The target was a transcriptional regulator from Methanimicrococcus.

Target sequence: MEELAGFVNGSVNRRKVLEILESKGATEPKRVAKIARLIPSATNKILQELEENGLVQKTADGKVELSADGKIIIDYTRAL

Starting nanobody, numbered sequentially along its chain: EVQLVESGGGLVQAGGSLRLSCVASGIDVSDIAVAWYRQPPGNERDWVATIGENLIAYADSVKGRFTVSRDNAKNTLYLQMNSLEPEDTATYYCWDYSHKIWGQGTLVTVSS

Structure prediction before any mutation:
């Protein structure tokens, strides 16, 4: 848990993207970029990094959402 | 309606074992992250263990003695408690990270 918490807390934008998904649920990547006020390419790179670390996952309809582990980690980082 | 129901608590002697169950309804247990908490008499709720998809974590006080697991066929989470001590006496709760809901609790009493 500590390593993933450091990965999230080490980037304002990783934390912002995770918080958006916590609040909105499954969301299209373009919509995430708009809410986060990030360009789409930066958002897609952040989402890829989060997916590679098991914190987000793609839905069948092309949206992204928090994984079970993502929900654990964002809750843990809030307690720090 | 999403509900979590704990069961399996009871009176057990120190050194004994007990398995708690957390039965989920209205959600699939395979899709959620769940924590076990415990509230000792007269104290606040303390975190015990968490199970996600790939993450499993335990409080230091229970490491090596407690094991959390999932049975998707029964839509149930388990907390296996071994080598129980009187300090483990508490009401045990499961908690769903997605819906922010608690179960009603199951009392575990460990006598010396």
């Amino acid at each position: 848990m500590e390593e993933l918490a450091g990965f999230v807390n080490g980037s304002v934008n990783r934390r912002k993207v995770l918080e958006i998904l916590e609040s909105k649920g499954a969301t299209e990547p373009k919509r995430v970029a708009k809410i986060a006020r990030l360009i789409p390419s930066a958002t897609n790179k952040i989402l890829q990094e989060l997916e590679e670390n098991g914190l987000v996952q793609k839905t069948a309809d092309g949206k992204v959402e928090l994984s079970a582990d993502g929900k654990i980690i964002i809750d843990y980082t809030r307690a720090l | 309606e999403v509900q979590l129901v704990e069961s399996g608590g009871g009176l057990v002697q120190a050194g004994g074992s007990l398995r708690l169950s957390c039965v989920a309804s209205g959600i699939d247990v395979s899709d959620i992250a769940v924590a076990w908490y415990r509230q000792p008499p007269g104290n606040e709720r303390d975190w015990v263990a968490t199970i996600g998809e790939n993450l499993i974590a335990y409080a230091d006080s229970v490491k090596g003695r407690f094991t959390v697991s999932r049975d998707n066929a029964k839509n149930t989470l388990y907390l296996q408690m071994n080598s129980l001590e009187p300090e483990d006496t508490a009401t045990y709760y499961c908690w769903d990270y997605s819906h922010k809901i608690w179960g009603q609790g199951t009392l575990v009493t460990v006598s010396s």

All structures and binding effects described here were predicted by computation, and none was measured.

## Round 1

The binder received Ile32→Ala, Gly52→Leu, Leu55→Met and Tyr97→Trp. Ile32 and Gly52 had grazed target Ala68, Leu55 had filled a largely hydrophobic patch around target Ile72, and Tyr97 had rested on target Lys71, Ile72 and Asp75. The variant's predicted binding fell far short of the starting design's. It could not be placed reliably, so no single substitution could be blamed.

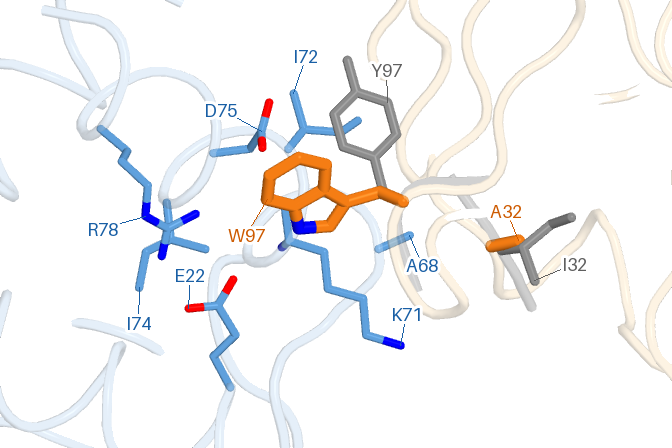
Tyr97→Trp and Ile32→Ala overlaid on the earlier pose near target Ala68, Lys71 and Asp75, with old side chains gray, new ones orange and target residues blue. Only one of the repeated predictions is pictured each time, with dashes for its possible hydrogen bonds; the text follows the consensus of the predictions, so the two can differ.

## Round 2

Ala33→Tyr changed a CDR1 residue nestled against target Ala68 and Ile72. The modelled interface was plausibly much less stable than the starting one. No dependable pose emerged, probably because a phenol ring could not fit where a methyl group had sat.

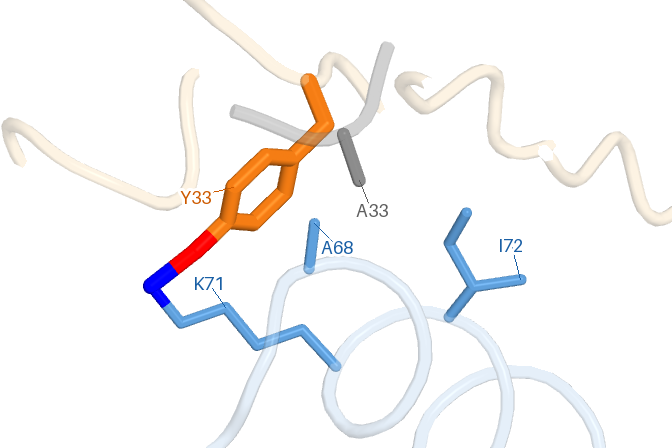
Ala33→Tyr beside target Ala68, Lys71 and Ile72.

## Round 3

Gly52→Pro and Asn54→Val altered CDR2 beside target Asp69, to which Asn54 had made a backbone hydrogen bond. Tyr97→Phe and Ser98→Ala altered CDR3 residues touching target Lys71. Predicted affinity stood far below that of the starting design. The binding mode was unresolved, though proline may have distorted CDR2.

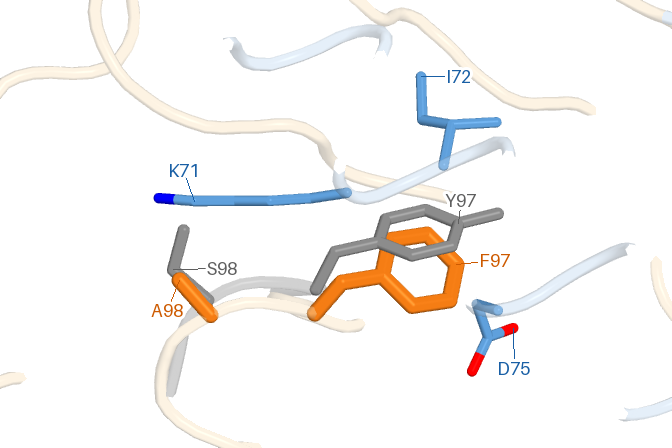
Tyr97→Phe and Ser98→Ala overlaid on the earlier pose near target Lys71, Ile72 and Asp75.

## Round 4

Leu55→Ile reshaped a CDR2 side chain that lay against target Met1, Leu4, Asp69, Ile72 and Ile73. In this binder, the substitution was predicted to improve binding, and it was carried forward. Ile55 lost target Leu4 but kept the other contacts, including a backbone hydrogen bond to Asp69. Branching nearer the backbone may have steadied the loop while preserving hydrophobic bulk.

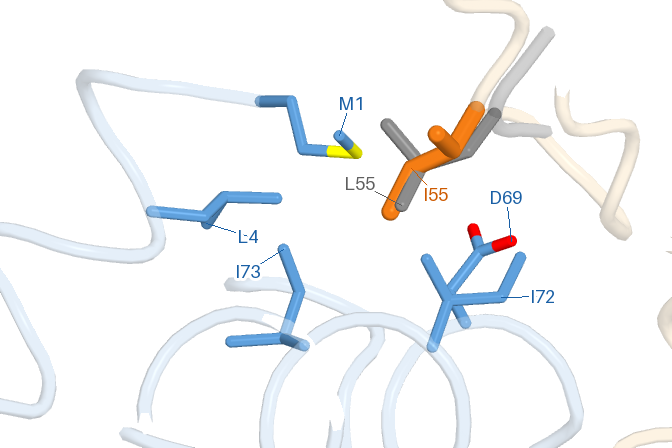
Leu55→Ile among target Met1, Leu4, Asp69, Ile72 and Ile73.

## Round 5

Ile51→Met and Gly52→Ile changed CDR2 residues that had only brushed target Ile72 and, for Gly52, Asp69. The expected effect was much weaker binding than in the best design so far. No convincing complex formed, perhaps because a side chain at binder position 52 crowded the target helix.

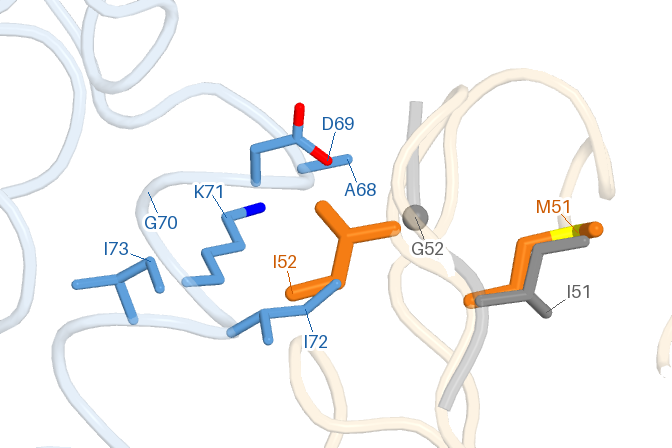
Gly52→Ile and Ile51→Met overlaid on the earlier pose near target Ala68, Asp69 and Ile72.

## Round 6

Ala33→Tyr, facing target Ala68 and Ile72, was tried again with Ile55 present in the binder. In computed binding, the variant greatly underperformed the best design so far. Its placement was again uncertain, suggesting that Ile55 had made no extra room for the ring.

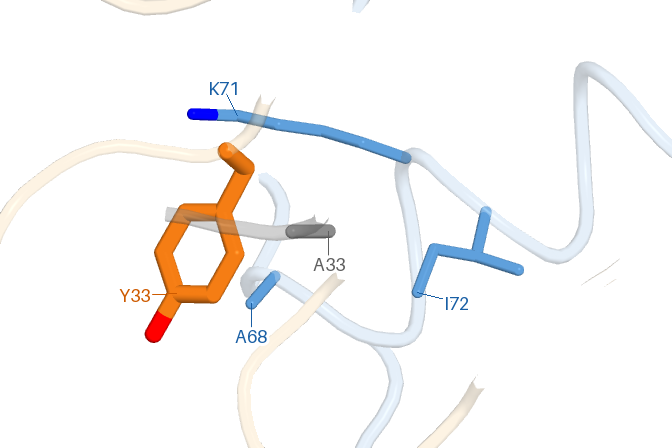
Ala33→Tyr facing target Ala68, Lys71 and Ile72.

## Round 7

Ile55→Thr replaced the binder side chain touching target Met1, Asp69, Ile72 and Ile73. The predicted interface was plausibly far less stable than that of the best design so far, and no clear pose was found. Threonine kept isoleucine's branching but was smaller and polar, so branching alone seemed insufficient.

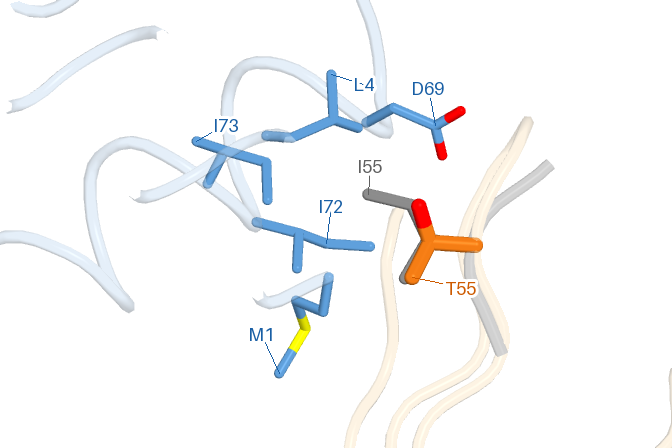
Ile55→Thr overlaid on the earlier pose near target Met1, Ile72 and Ile73.

## Round 8

Ile55→Glu put a charge on the binder opposite the same patch. Computed affinity dropped far below that of the best design so far, with no trustworthy pose. Burying a carboxylate among hydrophobic groups, next to the target's negative Asp69, was probably costly.

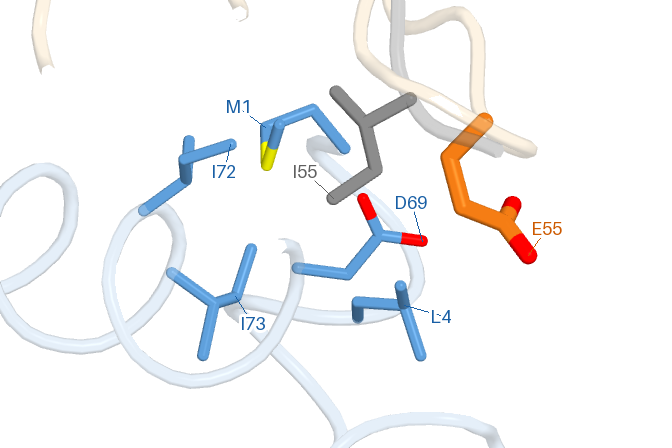
Ile55→Glu near target Met1, Asp69, Ile72 and Ile73.

## Round 9

The binder took Ile32→Asp, Asn54→Ser, Ile55→Val and Ala57→Val. On the target, Ile32 had skimmed Ala68, Asn54 had hydrogen-bonded to Asp69, Ile55 had covered the hydrophobic patch and Ala57 had touched Met1. Together they were predicted to impair binding severely relative to the best design so far.

Asp32 formed a salt bridge with target Lys71, Ser54 added a hydrogen bond to target Asp69, and Val57 reached target Ile72 and Tyr76. However, Val55 lost target Ile73, Tyr97 traded contact with target Ile72 for a hydrogen bond to Asp75, and binder Lys100 lost its salt bridge to target Glu22. The gains apparently did not repay these losses.

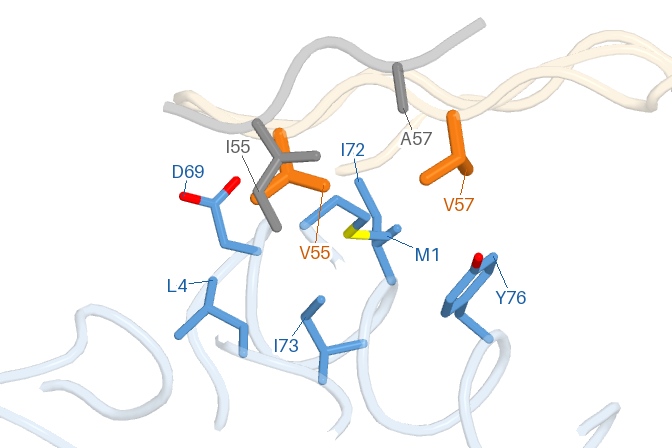
Ile55→Val and Ala57→Val near target Met1, Ile72, Ile73 and Tyr76.

## Round 10

Ala33→Pro, Glu53→Gln, Ala57→Ser and Ser98→Asn changed binder residues contacting target Ala68, Asp69, Met1 and Lys71, respectively. The expected result was weaker binding than in the best design so far. Those contacts survived, and Pro33 also reached target Lys71. Elsewhere, binder Tyr97 came away from target Lys71 and binder Lys100 from target Glu22, which may explain the decline.

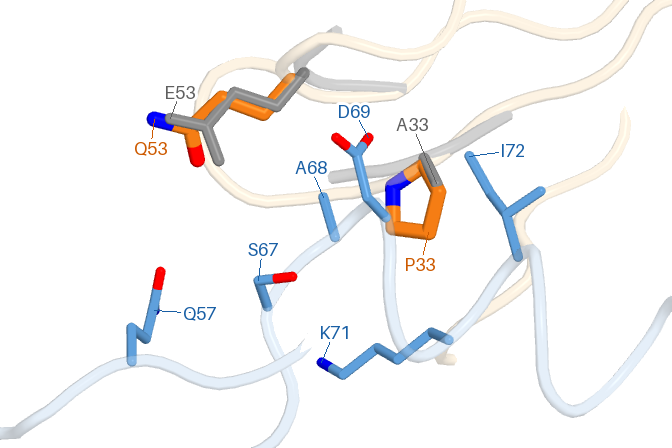
Ala33→Pro and Glu53→Gln near target Ala68, Asp69, Lys71 and Ile72.

## Round 11

Ser98→Ile removed a CDR3 hydroxyl from a residue hydrogen-bonded to target Lys71. The variant's modelled binding trailed that of the best design so far. Ile98 still touched the lysine but made no hydrogen bond, and binder Tyr97 and Lys100 lost the same contacts as in round 10. The lysine's charged tip probably preferred a polar partner.

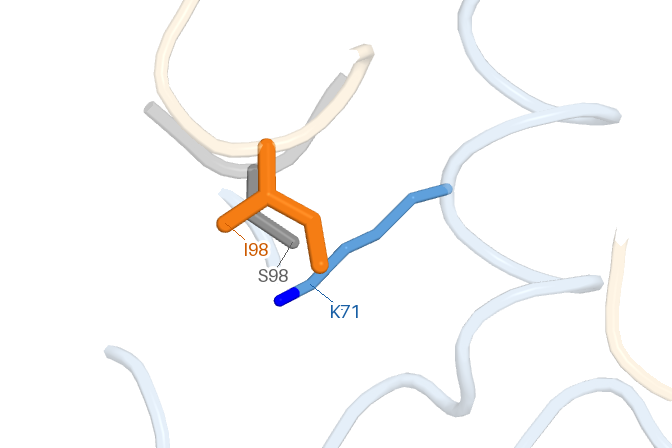
Ser98→Ile beside target Lys71.

## Round 12

Asn54→Lys was paired with His99→Thr in the binder. Asn54 had made a backbone hydrogen bond to target Asp69, while His99 in CDR3 had no lasting target contact. The computed interface was plausibly more stable than that of the best design so far, and both substitutions were kept.

Lys54 preserved the backbone bond, Thr99 remained unengaged, and binder Lys100 picked up a salt bridge to target Asp75, also seen in the starting design. Positive charge near target Asp69 may have helped, but neither substitution was tested alone.

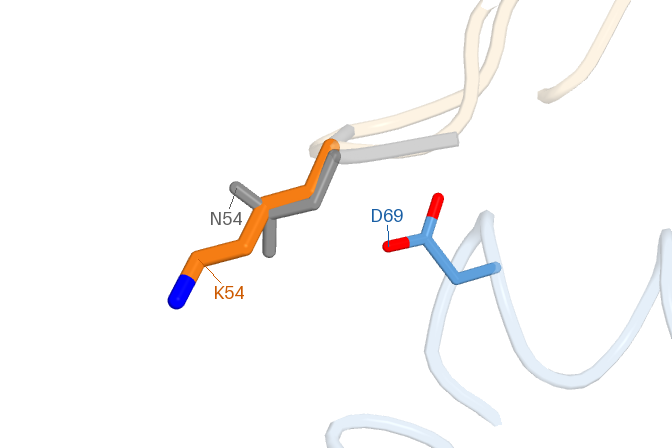
Asn54→Lys beside target Asp69.

## Round 13

Ile32→Arg and Ala33→Tyr enlarged neighbouring CDR1 residues, the first lightly touching target Ala68 and the second seated on Ala68 and Ile72. Predicted affinity lay far below that of the best design so far. No reliable pose was obtained, and the tyrosine alone could have accounted for that, given rounds 2 and 6.

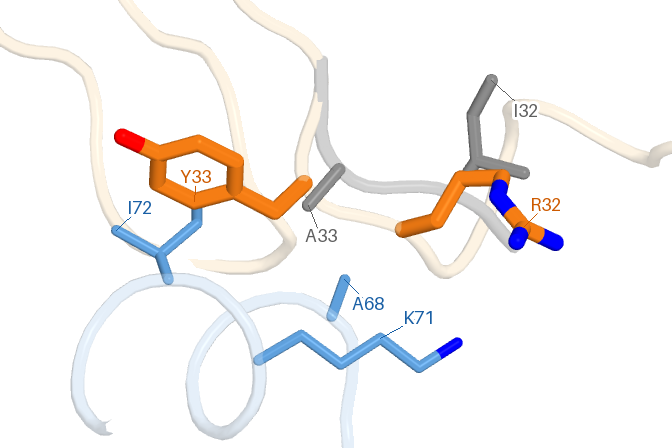
Ala33→Tyr and Ile32→Arg overlaid on the earlier pose near target Ala68, Lys71 and Ile72.

## Round 14

The binder received Lys54→Asn, Ala57→Pro, Tyr97→Phe and Ser98→Phe. Lys54 had bonded to target Asp69, Ala57 had grazed target Met1, and Tyr97 and Ser98 had leaned on target Lys71. Introduced into the best design so far, the set greatly impaired predicted binding. Without a settled pose the cause was unclear, although losing both CDR3 hydroxyls may have contributed.

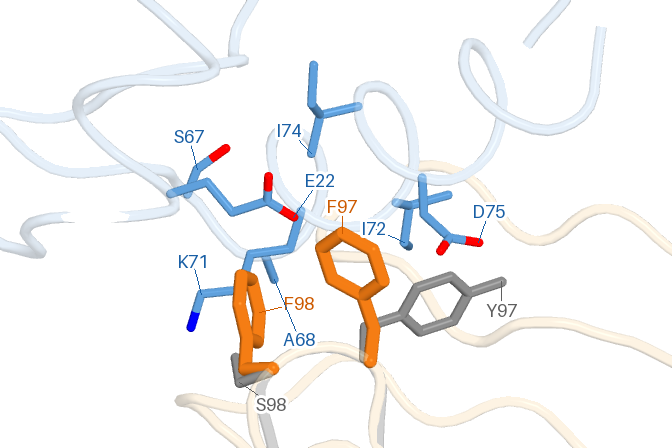
Tyr97→Phe and Ser98→Phe overlaid on the earlier pose near target Lys71, Ile72 and Asp75.

## Round 15

Tyr97→Arg replaced the CDR3 ring lying across target Lys71, Ile72 and Asp75. Binding was expected to be much weaker than in the best design so far.

Arg97 kept contact with target Lys71 and formed salt bridges to Glu22 and Asp75, but it left Ile72 and sat near the target's positive Arg78. Binder Lys100 lost its bridge to target Asp75, while binder Ile55 and Ser98 lost some packing. The new charge pairs seemed a poor substitute for the ring's broad surface.

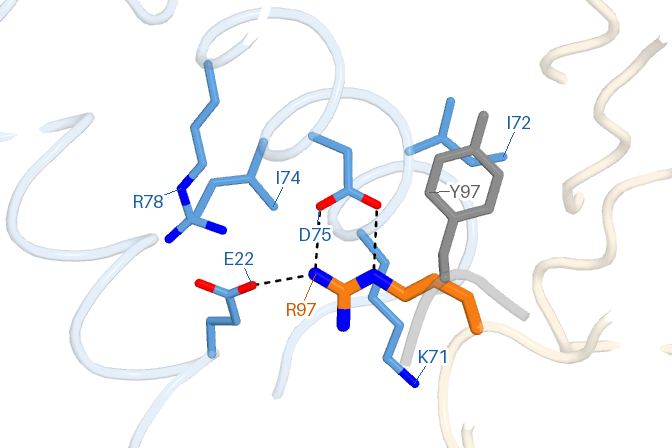
Tyr97→Arg among target Glu22, Lys71, Ile72, Asp75 and Arg78.

## Round 16

Asp31→Asn and Gly52→His changed binder residues in faint contact with the target, Asp31 at Ala68 and Lys71, and Gly52 at Ala68, Asp69 and Ile72. The variant's predicted binding lagged far behind the best design so far, and its position was unresolved. Every variant replacing Gly52 had fared similarly, suggesting a tight space, though each carried other substitutions.

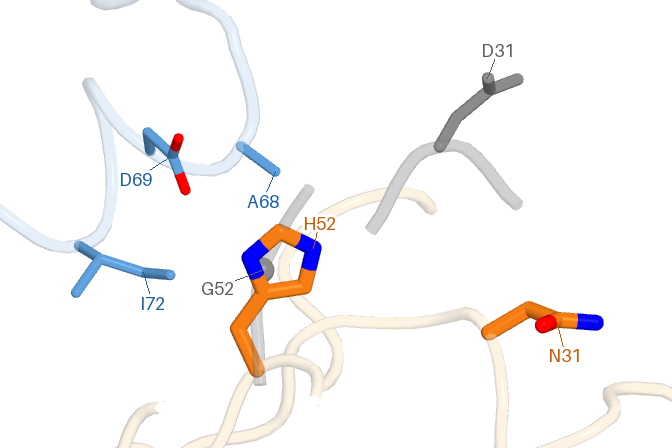
Gly52→His and Asp31→Asn near target Ala68, Asp69 and Ile72.

## Round 17

Asp31→Glu, Lys54→Arg, Ile55→Met and Ser98→Pro spanned all three CDRs. Asp31 and Ser98 had faced target Lys71, Lys54 had met target Asp69, and Ile55 had occupied the hydrophobic patch. The modelled interface was plausibly much less stable than that of the best design so far. No credible pose showed why, but methionine's flexibility or proline's backbone constraint may have mattered.

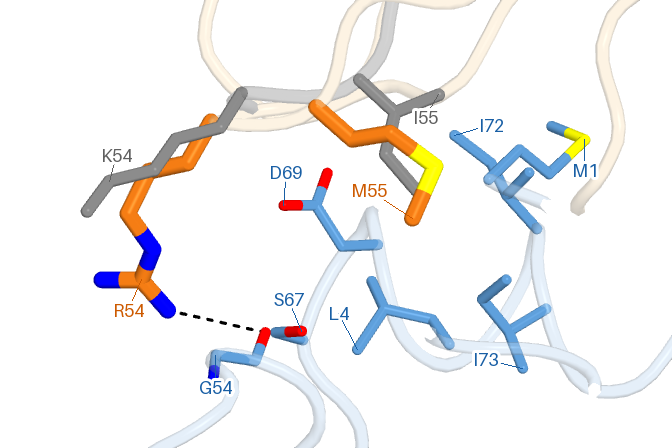
Ile55→Met and Lys54→Arg near target Met1, Asp69, Ile72 and Ile73.

## Round 18

Ile55→Met and Tyr97→Ile replaced binder side chains that both pressed against target Ile72. Computed affinity stood far below that of the best design so far. The complex could not be modelled with confidence, hinting that these sites needed particular shapes as well as hydrophobicity.

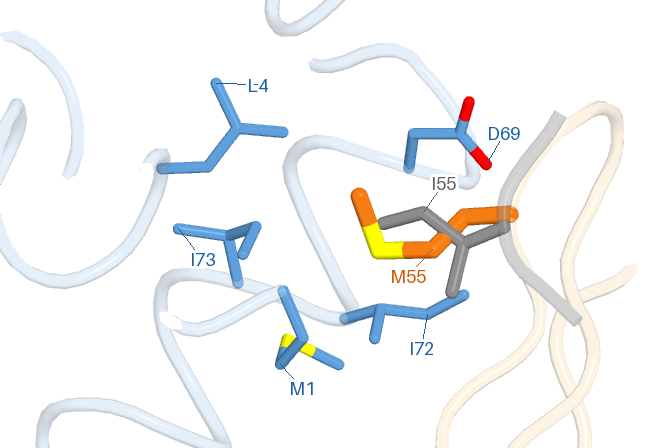
Ile55→Met near target Met1, Leu4, Ile72 and Ile73.

## Round 19

The binder took Asp31→Gly, Glu53→Asn, Ala57→Met and Ser98→Asp. Asp31 had brushed target Ala68 and Lys71, and Ala57 had brushed target Met1. Glu53 had made a backbone hydrogen bond to target Asp69, and Ser98 had hydrogen-bonded to target Lys71. Added to the best design so far, the substitutions improved predicted binding, and all were kept.

Met57 lay against target Met1 and Tyr76, and Asp98 formed a salt bridge with target Lys71. Asn53 kept the backbone bond and Gly31 still skimmed target Ala68, although binder Ile55 lost target Ile73 and binder Lys100 lost its bridge to target Asp75. Wider packing, the new charge pair and less negative charge near target Asp69 could each have helped, but their shares were not separable.

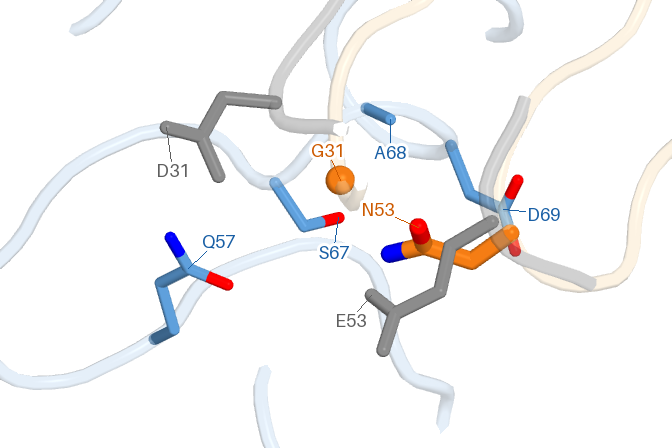
Glu53→Asn and Asp31→Gly near target Ser67, Ala68 and Asp69.

## The resulting design

Round 19 gave the best design overall, predicted to bind far better than the starting nanobody. It carried Asp31→Gly, Glu53→Asn, Asn54→Lys, Leu55→Ile, Ala57→Met, Ser98→Asp and His99→Thr.

Final sequence: EVQLVESGGGLVQAGGSLRLSCVASGIDVSGIAVAWYRQPPGNERDWVATIGNKIIMYADSVKGRFTVSRDNAKNTLYLQMNSLEPEDTATYYCWDYDTKIWGQGTLVTVSS

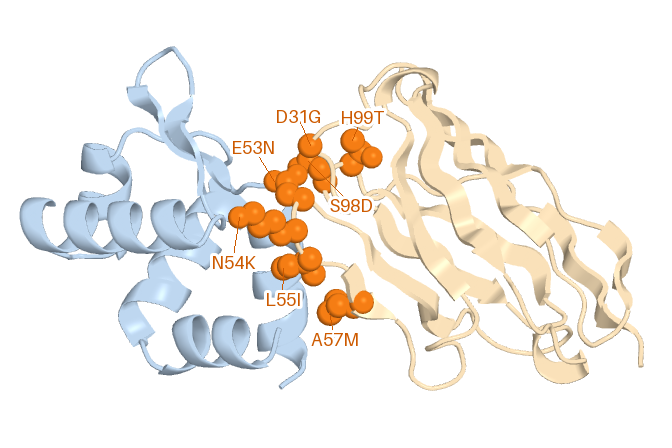
The whole final complex, with the target pale blue, the binder pale orange and side chains that differ from the start as orange spheres.

## What the predictions favored

The predictions favored a binder fitted closely around target Ile72 and its helical neighbours. On the binder, that meant a small Ala33, Thr50 alongside it, a branched hydrophobic Ile55 and an aromatic Tyr97. Binder positions 53 to 55 held target Asp69 through backbone hydrogen bonds, which survived several side-chain changes. Lysine at 54, methionine at 57 reaching target Met1 and Tyr76, and aspartate at 98 facing target Lys71 were favored, though only within combined substitutions.

Single substitutions argued against tyrosine at binder position 33, polar or acidic residues at 55, arginine at 97 and isoleucine at 98. Combined substitutions also cautioned against replacing Gly52, placing methionine or valine at 55, or otherwise altering Tyr97. Added salt bridges did not rescue predicted binding in variants where binder position 97 lost its contact with target Ile72.